The target is a phosducin domain-containing protein from Ogataea, possibly just one domain of it.

Target sequence: MSDSESLRELEDEMDDYLVQYREQRMEELAKEVRHAKNAQDAYQEITDEGELMRKTTGTRNVVIFFHNPEFQTCKLVDQALRELASKYYDTHFYKIEALNAPFLAVKLQIKVLPCVLTYKDGVETGRVVGLQGLIQGTDLASFKTQSLENLLLRRGVLKHRVSDMKY

Starting nanobody, numbered sequentially along the chain: QVQLVESGGGLVQAGGSLRLSCAASGFTLNNAIRHWYRQAPGKEREWVAAIGYRGDGKHYADSVKGRFTISRDNAKNTVYLQMNSLKPEDTAVYYCNVLNVSQDENLPAYWGQGTQVTVSS

Here is the predicted structure of the unmutated complex.
């Protein structure tokens, strides 16, 4: 193998590499655009129960919040879930008004709001009913986002991107 | 006190129609979801239809899709079940159920006394 002919062969390989690099770079940029769009939709209100089921079927880590926007306790949970959705971007956060979800309310027995359900691989891993375990007595001012976060972490549903998780 | 009164049941020939009504009193509409259930003799109570408060969340059991229509009149505190193309297997006591969705309190579900629907062949 002569070094001068190897250099010409390397030059041709470099040209092929640059073409492949551009194609790989374009795909990386497309992924970044999809991720940016998904971050804008990190915490979604769903108004149709069928759509909620389609979006959650086959999804690994899902949090579903049944709410009434007029309830103060639901406003507290809504704010907390919005904060958590921006932090745990590999977890899918949805909310739906219970009064617009008559089928799911019956099937899931949703009677007390707020009600936060957690699903992992399509299986319910738990639920938070009202503010149980999230406040001191009836003191709404004692509610902290961290208390909800800790509960959801115990349910195994809160995930960052896979690249952020070590072995 | 919350009371639910069903009406409109009766004896009807197969292929016929009935319209059931459920009138609620002592109840605020803002936090209530209404359902129809039925129970045939010797069987467990079976869900039939549900409607959300705004009326755009209508759902039906597979056995009644295309034949039954749920509707409501929030001003009258009333839910309706229009039953068409009735079959003998639709024979049951039909119950109105109100699922009260509340903040911080697990309120009991409210049931009516039921109205008999009998479909003869």
């Amino acid at each position: 193998m002569s070094d001068s002919e190897s250099l010409r062969e390397l030059e041709d390989e470099m040209d092929d590499y640059l073409v492949q690099y551009r194609e790989q770079r374009m795909e990386e940029l497309a992924k970044e655009v999809r991720h940016a769009k998904n971050a804008q939709d990190a915490y979604q209100e769903i108004t149709d129960e069928g759509e909620l089921m389609r979006k959650t079927t086959g999804t690994r880590n899902v949090v579903i919040f049944f709410h009434n926007p007029e309830f103060q306790t639901c406003k507290l949970v809504d704010q907390a879930l919005r904060e958590l959705a921006s932090k745990y971007y590999d977890t899918h956060f949805y909310k739906i008004e219970a009064l617009n979800a008559p089928f799911l309310a019956v099937k899931l027995q949703i009677k007390v709001l707020p009600c936060v359900l957690t699903y992992k691989d399509g299986v319910e891993t738990g639920r938070v009913v009202g503010l149980q375990g999230l406040i001191q007595g009836t003191d709404l001012a004692s509610f902290k986002t961290q208390s909800l976060e800790n509960l959801l972490l115990r349910r195994g549903v809160l995930k960052h991107r896979v690249s952020d998780m070590k072995y | 006190q919350v009371q639910l009164v069903e009406s409109g049941g009766g004896l009807v020939q197969a292929g016929g129609s009935l319209r059931l009504s459920c009138a609620a009193s002592g109840f605020t509409l803002n936090n209530a979801i209404r359902h129809w259930y039925r129970q045939a003799p010797g069987k467990e109570r079976e869900w039939v239809a549900a409607i959300g408060y705004r009326g755009d969340g209508k759902h039906y059991a597979d056995s009644v899709k295309g034949r039954f229509t749920i509707s409501r009149d929030n001003a009258k505190n009333t839910v309706y079940l229009q039953m068409n193309s009735l079959k003998p297997e639709d024979t049951a006591v039909y119950y109105c159920n109100v699922l009260n969705v509340s903040q911080d309190e697990n309120l009991p579900a409210y049931w009516g006394q039921g109205t008999q629907v009998t479909v003869s062949s």

All structures and outcomes here are computed predictions, and none has been tested experimentally.

In the starting design, our first incumbent, CDR3 residues E105 and L107 only graze target V112 and K111, respectively. Is binding better after E105K/L107F, or not?

Result: Not. It is predicted to be worse, and the incumbent stays. The variant has no reliable pose, so neither the added positive charge nor the aromatic ring can be singled out.

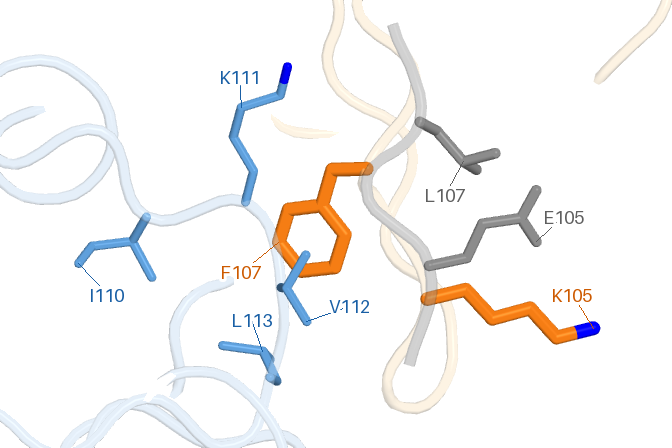
E105K/L107F laid onto the earlier pose near target I110, K111, V112 and L113, with old side chains gray, new ones orange and target residues blue. In every panel, a dashed line is a polar contact in that particular model; the text follows the consensus of the predictions, so the two can differ.

Binder D56 in CDR2 brushes target N100, and binder N100 in CDR3 brushes target K111. In what direction, if any, would D56A/N100H move binding?

Result: Downward, by prediction, so both are dropped. The pose is again uncertain, and the faint original contacts do not explain the loss.

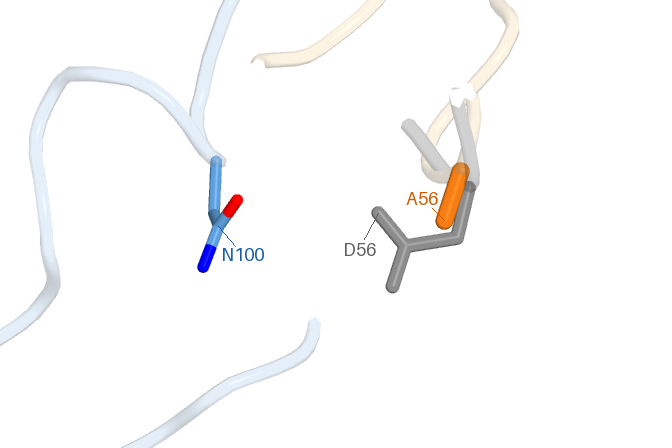
D56A beside target N100, with the variant laid onto the earlier pose.

In CDR2, G57 hardly reaches target P102, while V101 in CDR3 rests against target L113. Does G57N/V101I sacrifice binding strength?

Result: No, predicted strength improves, and this variant becomes the incumbent. Binder N57 hydrogen-bonds to the backbone of target T47, E49 and N100 and packs against E49 and P102. Binder I101 reaches target A98 and K111 as well as L113, and binder R54 gains a backbone hydrogen bond to target N100. An amide that meets exposed backbone and a larger hydrophobic side chain could both help, but neither is tested alone.

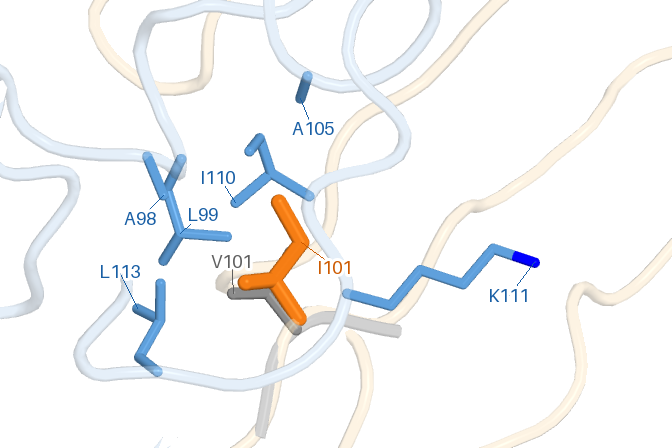
V101I among target A98, L99, A105, I110, K111 and L113.

In CDR1, I33 lies against target L99 and P102, and H35 against target P102 and V106. Does I33T/H35T compromise recognition of the target?

Result: No, modelled recognition is about the same, and the incumbent is kept. Binder T33 retains only target P102, T35 scarcely reaches target V106, and N57 lets go of target E49. New contacts may compensate for the smaller side chains: binder L99, I101 and N106 pick up target V106, L99 and K111, respectively.

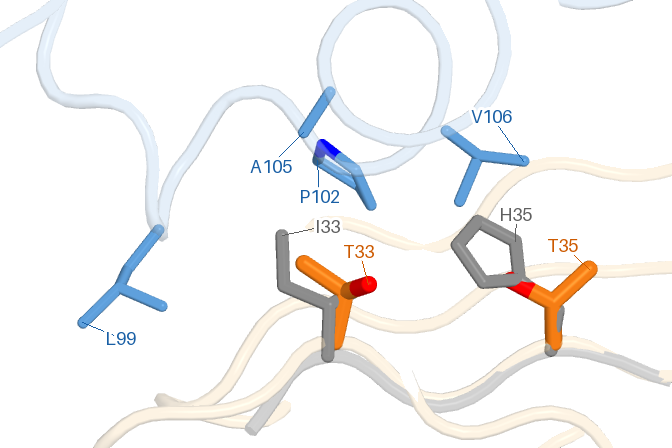
I33T/H35T near target L99, P102, A105 and V106, with the old binder laid onto the new pose.

Binder I33 still sits on target L99 and P102. In CDR2, R54 forms a salt bridge with target E97, and both packs against target N100 and makes a backbone hydrogen bond to it. Can you tell me whether I33M/R54D improves or worsens binding?

Result: It worsens predicted binding and is discarded. Binder M33 adds target A105, but D54 keeps only the backbone bond, and N57 loses its bond to target E49. Replacing a salt bridge with a negative charge near acidic E97 is a plausible cause, though the pair leaves that open.

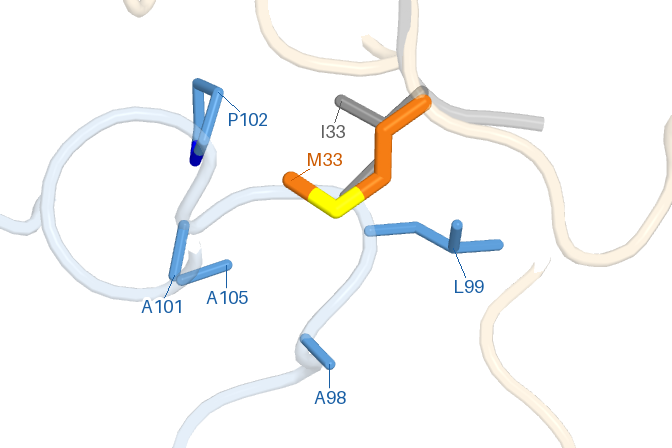
I33M near target A98, L99, A101, P102 and A105, with the old binder laid onto the new pose.

G55 in CDR2 skims target N100, and S102 in CDR3 pairs backbone to backbone with target K111 and L113. Is complex formation favoured or disfavoured by G55D/S102N?

Result: Disfavoured in the prediction, so the incumbent holds. No dependable pose emerges. Losing glycine's flexibility or disturbing the backbone pairing might be responsible.

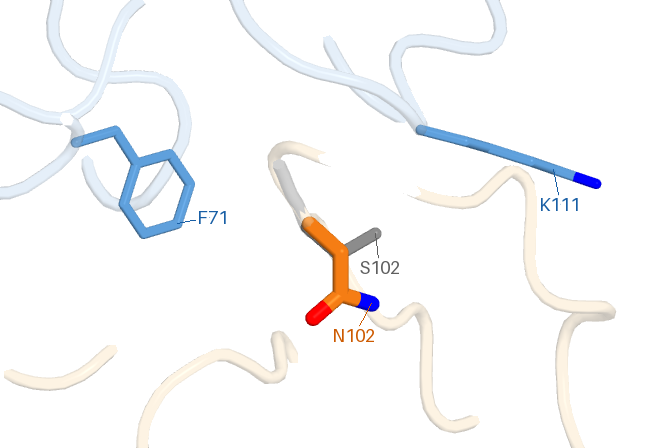
S102N with target F71 and K111.

In the incumbent's CDR3, E105 grazes target K111 and V112, and L107 has no consistent partner. Is binding better after E105G/L107I, or not?

Result: Better, yes, as modelled, and both mutations are carried forward. Binder G105 makes a backbone hydrogen bond with target L113. Binder I107 makes another with target K111 and packs against I110, K111 and L113, while binder I101 gains target F71 and L99. Binder S102, R54 and N57 give up backbone bonds to target K111, N100 and E49, respectively.

CDR3 seems to meet this target loop in a new register. Glycine may permit the bend while β-branched isoleucine suits an extended backbone, though the credit belongs to the pair.

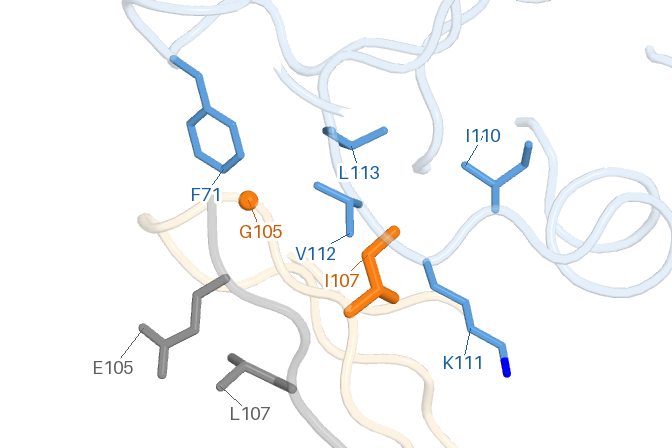
E105G/L107I near target F71, I110, K111, V112 and L113, with the old binder laid onto the new pose.

With that CDR3 in place, binder I33 still contacts target L99 and P102. In what direction, if any, would I33M alone move binding?

Result: Upward, by a large predicted margin, giving a new incumbent. Binder M33 keeps both contacts and adds target A98 and A105. Long, flexible methionine probably fills this nonpolar helical patch more fully than isoleucine. That casts suspicion on R54D in the earlier pairing, although CDR3 has also changed since then.

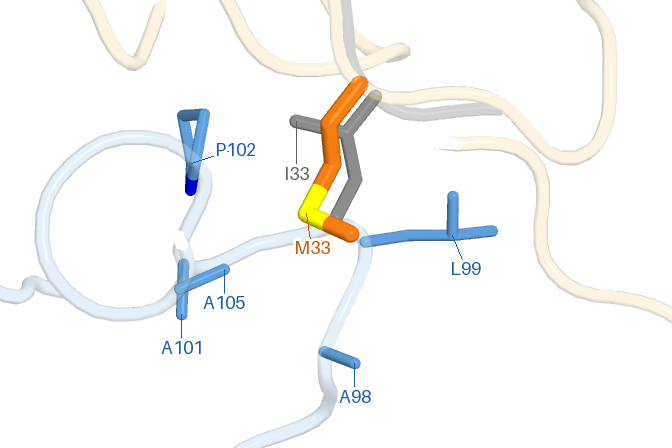
I33M among target A98, L99, A101, P102 and A105.

N106 in CDR3 makes only glancing contact with target K111 and V112. Does N106Y sacrifice binding strength?

Result: Yes, predicted strength is sacrificed, and N106 stays. Binder Y106 packs against target V112, binder Y53 engages target E97 and N100, and binder R54 regains its salt bridge to E97. However, binder I101 loses target A98. A bulky ring between binder G105 and I107 may shift the loop, costing more than the new contacts repay.

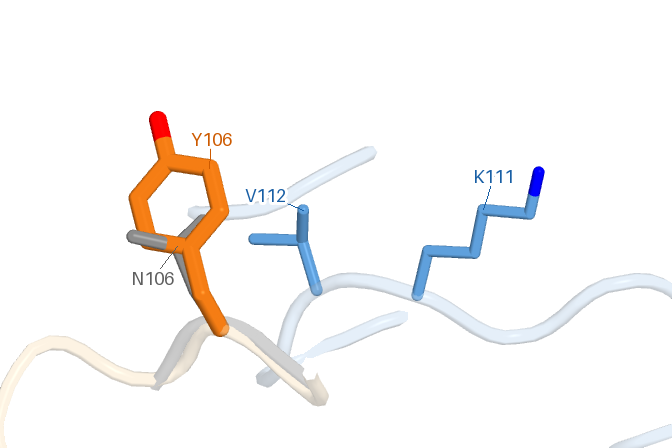
N106Y beside target K111 and V112.

G52 in CDR2 lies just within reach of target L99 and P102, as binder N106 does of target K111 and V112. Does G52L/N106W compromise recognition of the target?

Result: Yes, computed recognition is badly compromised, and the pair is rejected. The variant finds no convincing pose. Leucine may crowd the target helix, and tryptophan may disturb CDR3 as tyrosine seemed to, but their effects cannot be separated.

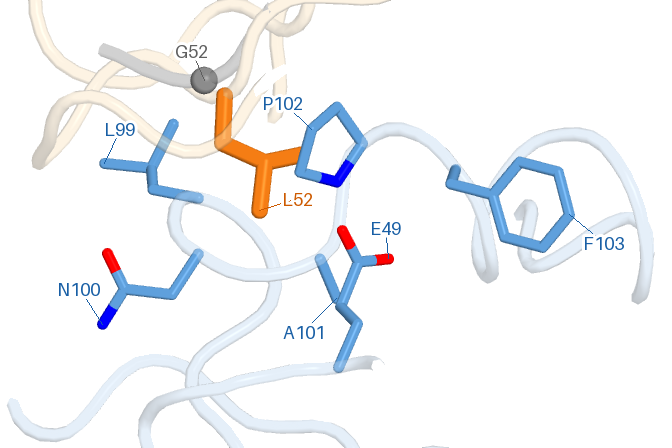
G52L near target E49, L99, N100, A101, P102 and F103, with the variant laid onto the earlier pose.

Y53 in CDR2 now only brushes target L99, and Q103 in CDR3 only brushes target F71. Can you tell me whether Y53P/Q103S improves or worsens binding?

Result: Neither; the prediction looks neutral, and the incumbent remains. Binder P53 packs against target L99, S103 stays marginal, and M33 slips off target A98. The small gain and loss may cancel.

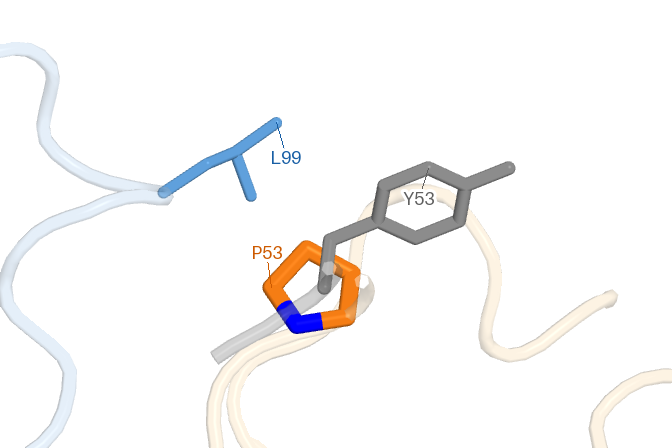
Y53P, from the double variant, beside target L99.

Binder Y53 thus keeps its faint contact with target L99. Is complex formation favoured or disfavoured by Y53P alone?

Result: Neither; predicted formation is essentially unaffected, and proline is not adopted. It again settles against target L99, apparently to little benefit. By comparison, Q103S seems to have mattered little too.

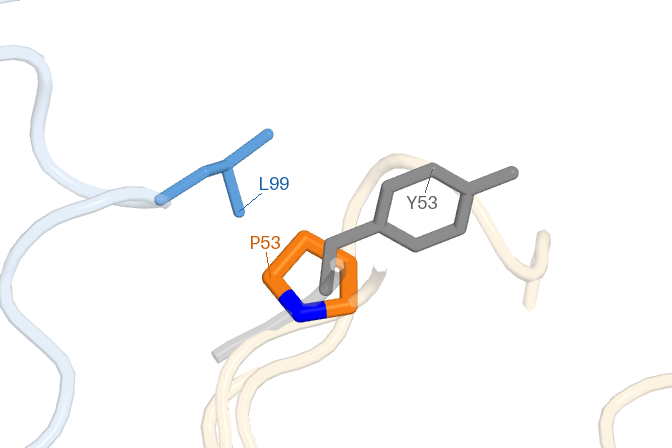
Y53P alone, beside target L99.

In CDR3, N106 skims target K111 and V112, while A109 has no lasting target contact. Is binding better after N106Y/A109E, or not?

Result: Not. It is predicted to be far worse and is set aside. As before, binder Y106 meets target V112, R54 bridges to target E97, and I101 loses target A98. The drop exceeds that of N106Y alone, implicating A109E, but the contacts do not say why: binder E109 has no steady partner either.

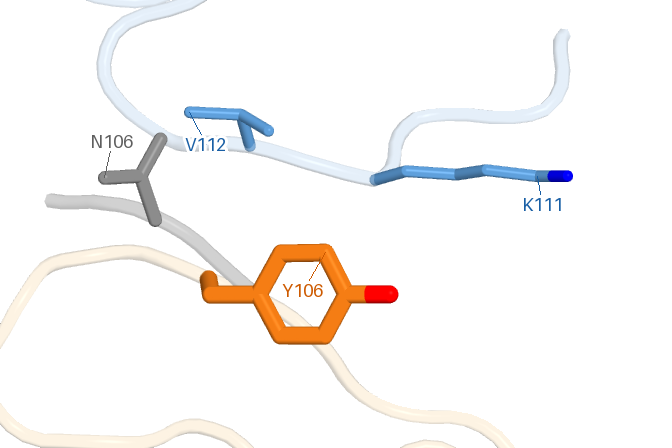
N106Y, from the variant with A109E, beside target K111 and V112.

Binder S102 now just grazes target F71, and binder N106 remains at the edge of target K111 and V112. In what direction, if any, would S102D/N106Y move binding?

Result: Downward in the model, leaving the incumbent in place. Binder D102 hardly touches target F71, and the other changes repeat those of N106Y alone, including binder I101 leaving target A98. The tyrosine is probably enough to explain the loss.

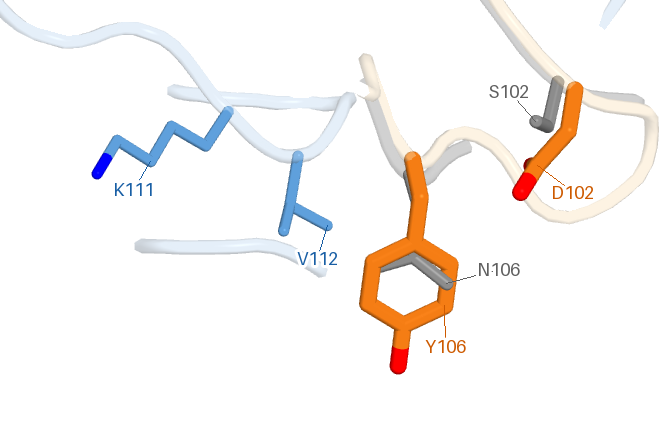
S102D/N106Y with target K111 and V112.

In the incumbent, binder R54 has no salt bridge and only brushes target N100. Does R54N sacrifice binding strength?

Result: No, predicted strength is roughly preserved, and the incumbent is unchanged. Binder N54 makes the same faint contact. The positive charge appears dispensable in this pose, which does not mean a negative one would be tolerated.

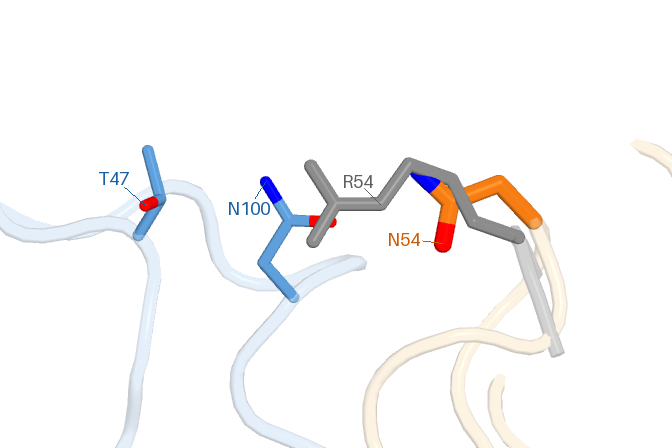
R54N near target T47 and N100.

Binder N57 hydrogen-bonds to the backbone of target N100. Binder I107 packs against target I110, K111 and L113 and pairs with the K111 backbone. Does N57S/I107L compromise recognition of the target?

Result: Yes, modelled recognition suffers, so N57 and I107 stay. Binder L107 keeps the same partners. Binder S57 keeps the backbone bond, packs against target N100 and adds a bond to target E49, while binder Y53 and R54 engage target E97. Once more, binder I101 loses target A98. That may signal a poorer fit, but neither mutation can be blamed individually.

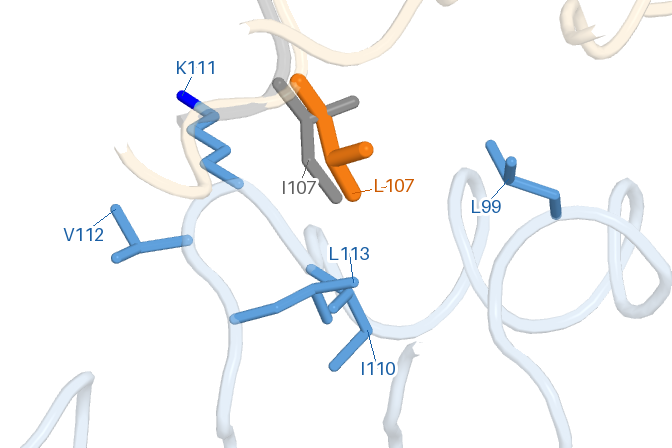
I107L among target L99, I110, K111, V112 and L113.

A50 in CDR2 sits against target P102. Can you tell me whether A50E improves or worsens binding?

Result: It greatly worsens predicted binding and is rejected. Binder E50 still touches target P102, and packs against and hydrogen-bonds to target Y17, but its charge lands close to target E49. Binder H35 loses its packing on target V106, framework W47 loses target F103, and binder H59 loses its hydrogen bond to E49. Repulsion and extra bulk probably disrupt this part of the interface.

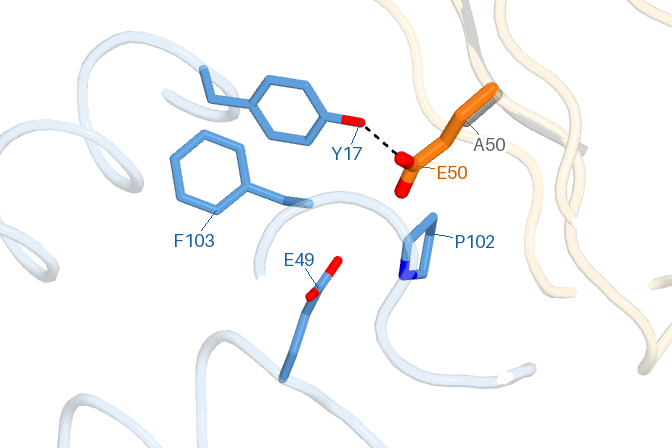
A50E near target Y17, E49, P102 and F103, with the old binder laid onto the new pose.

The best design overall carries I33M/G57N/V101I/E105G/L107I. It is predicted to bind far better than the start, with a confidently modelled interface.

Final sequence: QVQLVESGGGLVQAGGSLRLSCAASGFTLNNAMRHWYRQAPGKEREWVAAIGYRGDNKHYADSVKGRFTISRDNAKNTVYLQMNSLKPEDTAVYYCNVLNISQDGNIPAYWGQGTQVTVSS

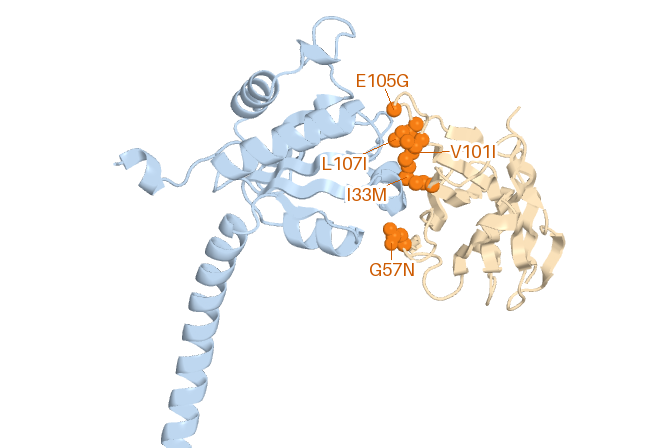
The final complex, with the target pale blue, the binder pale orange and side chains that differ from the start shown as orange spheres.

The predictions favour a binder that covers the target's nonpolar helical patch and pairs with the neighbouring loop. On the patch, the clearest preference is for a long, flexible hydrophobe at binder 33, where methionine spans target A98, L99, P102 and A105. Around it, small binder A50 sits on target P102, H35 meets target V106 and the P102 backbone, and W47 covers target F103 and K107. Polar binder residues suit the rim, with H59 bonding to target E49 and N57 to the backbone of target N100.

In CDR3, the favoured arrangement has isoleucine at 101 linking target F71, A98, L99 and L113. Binder G105 and I107 pair with the backbone of target L113 and K111, and I107 adds hydrophobic packing along that loop.

Binder positions 53, 54 and 103 tolerate some substitutions without predicted gain. The predictions argue against glutamate at binder 50, bulky aromatics at 106 and probably glutamate at 109, with weaker warnings, from paired mutations only, against bulk at 52 and aspartate at 54. Extra peripheral contacts are no guarantee of progress: several variants that gain them while binder I101 leaves target A98 are predicted to bind worse.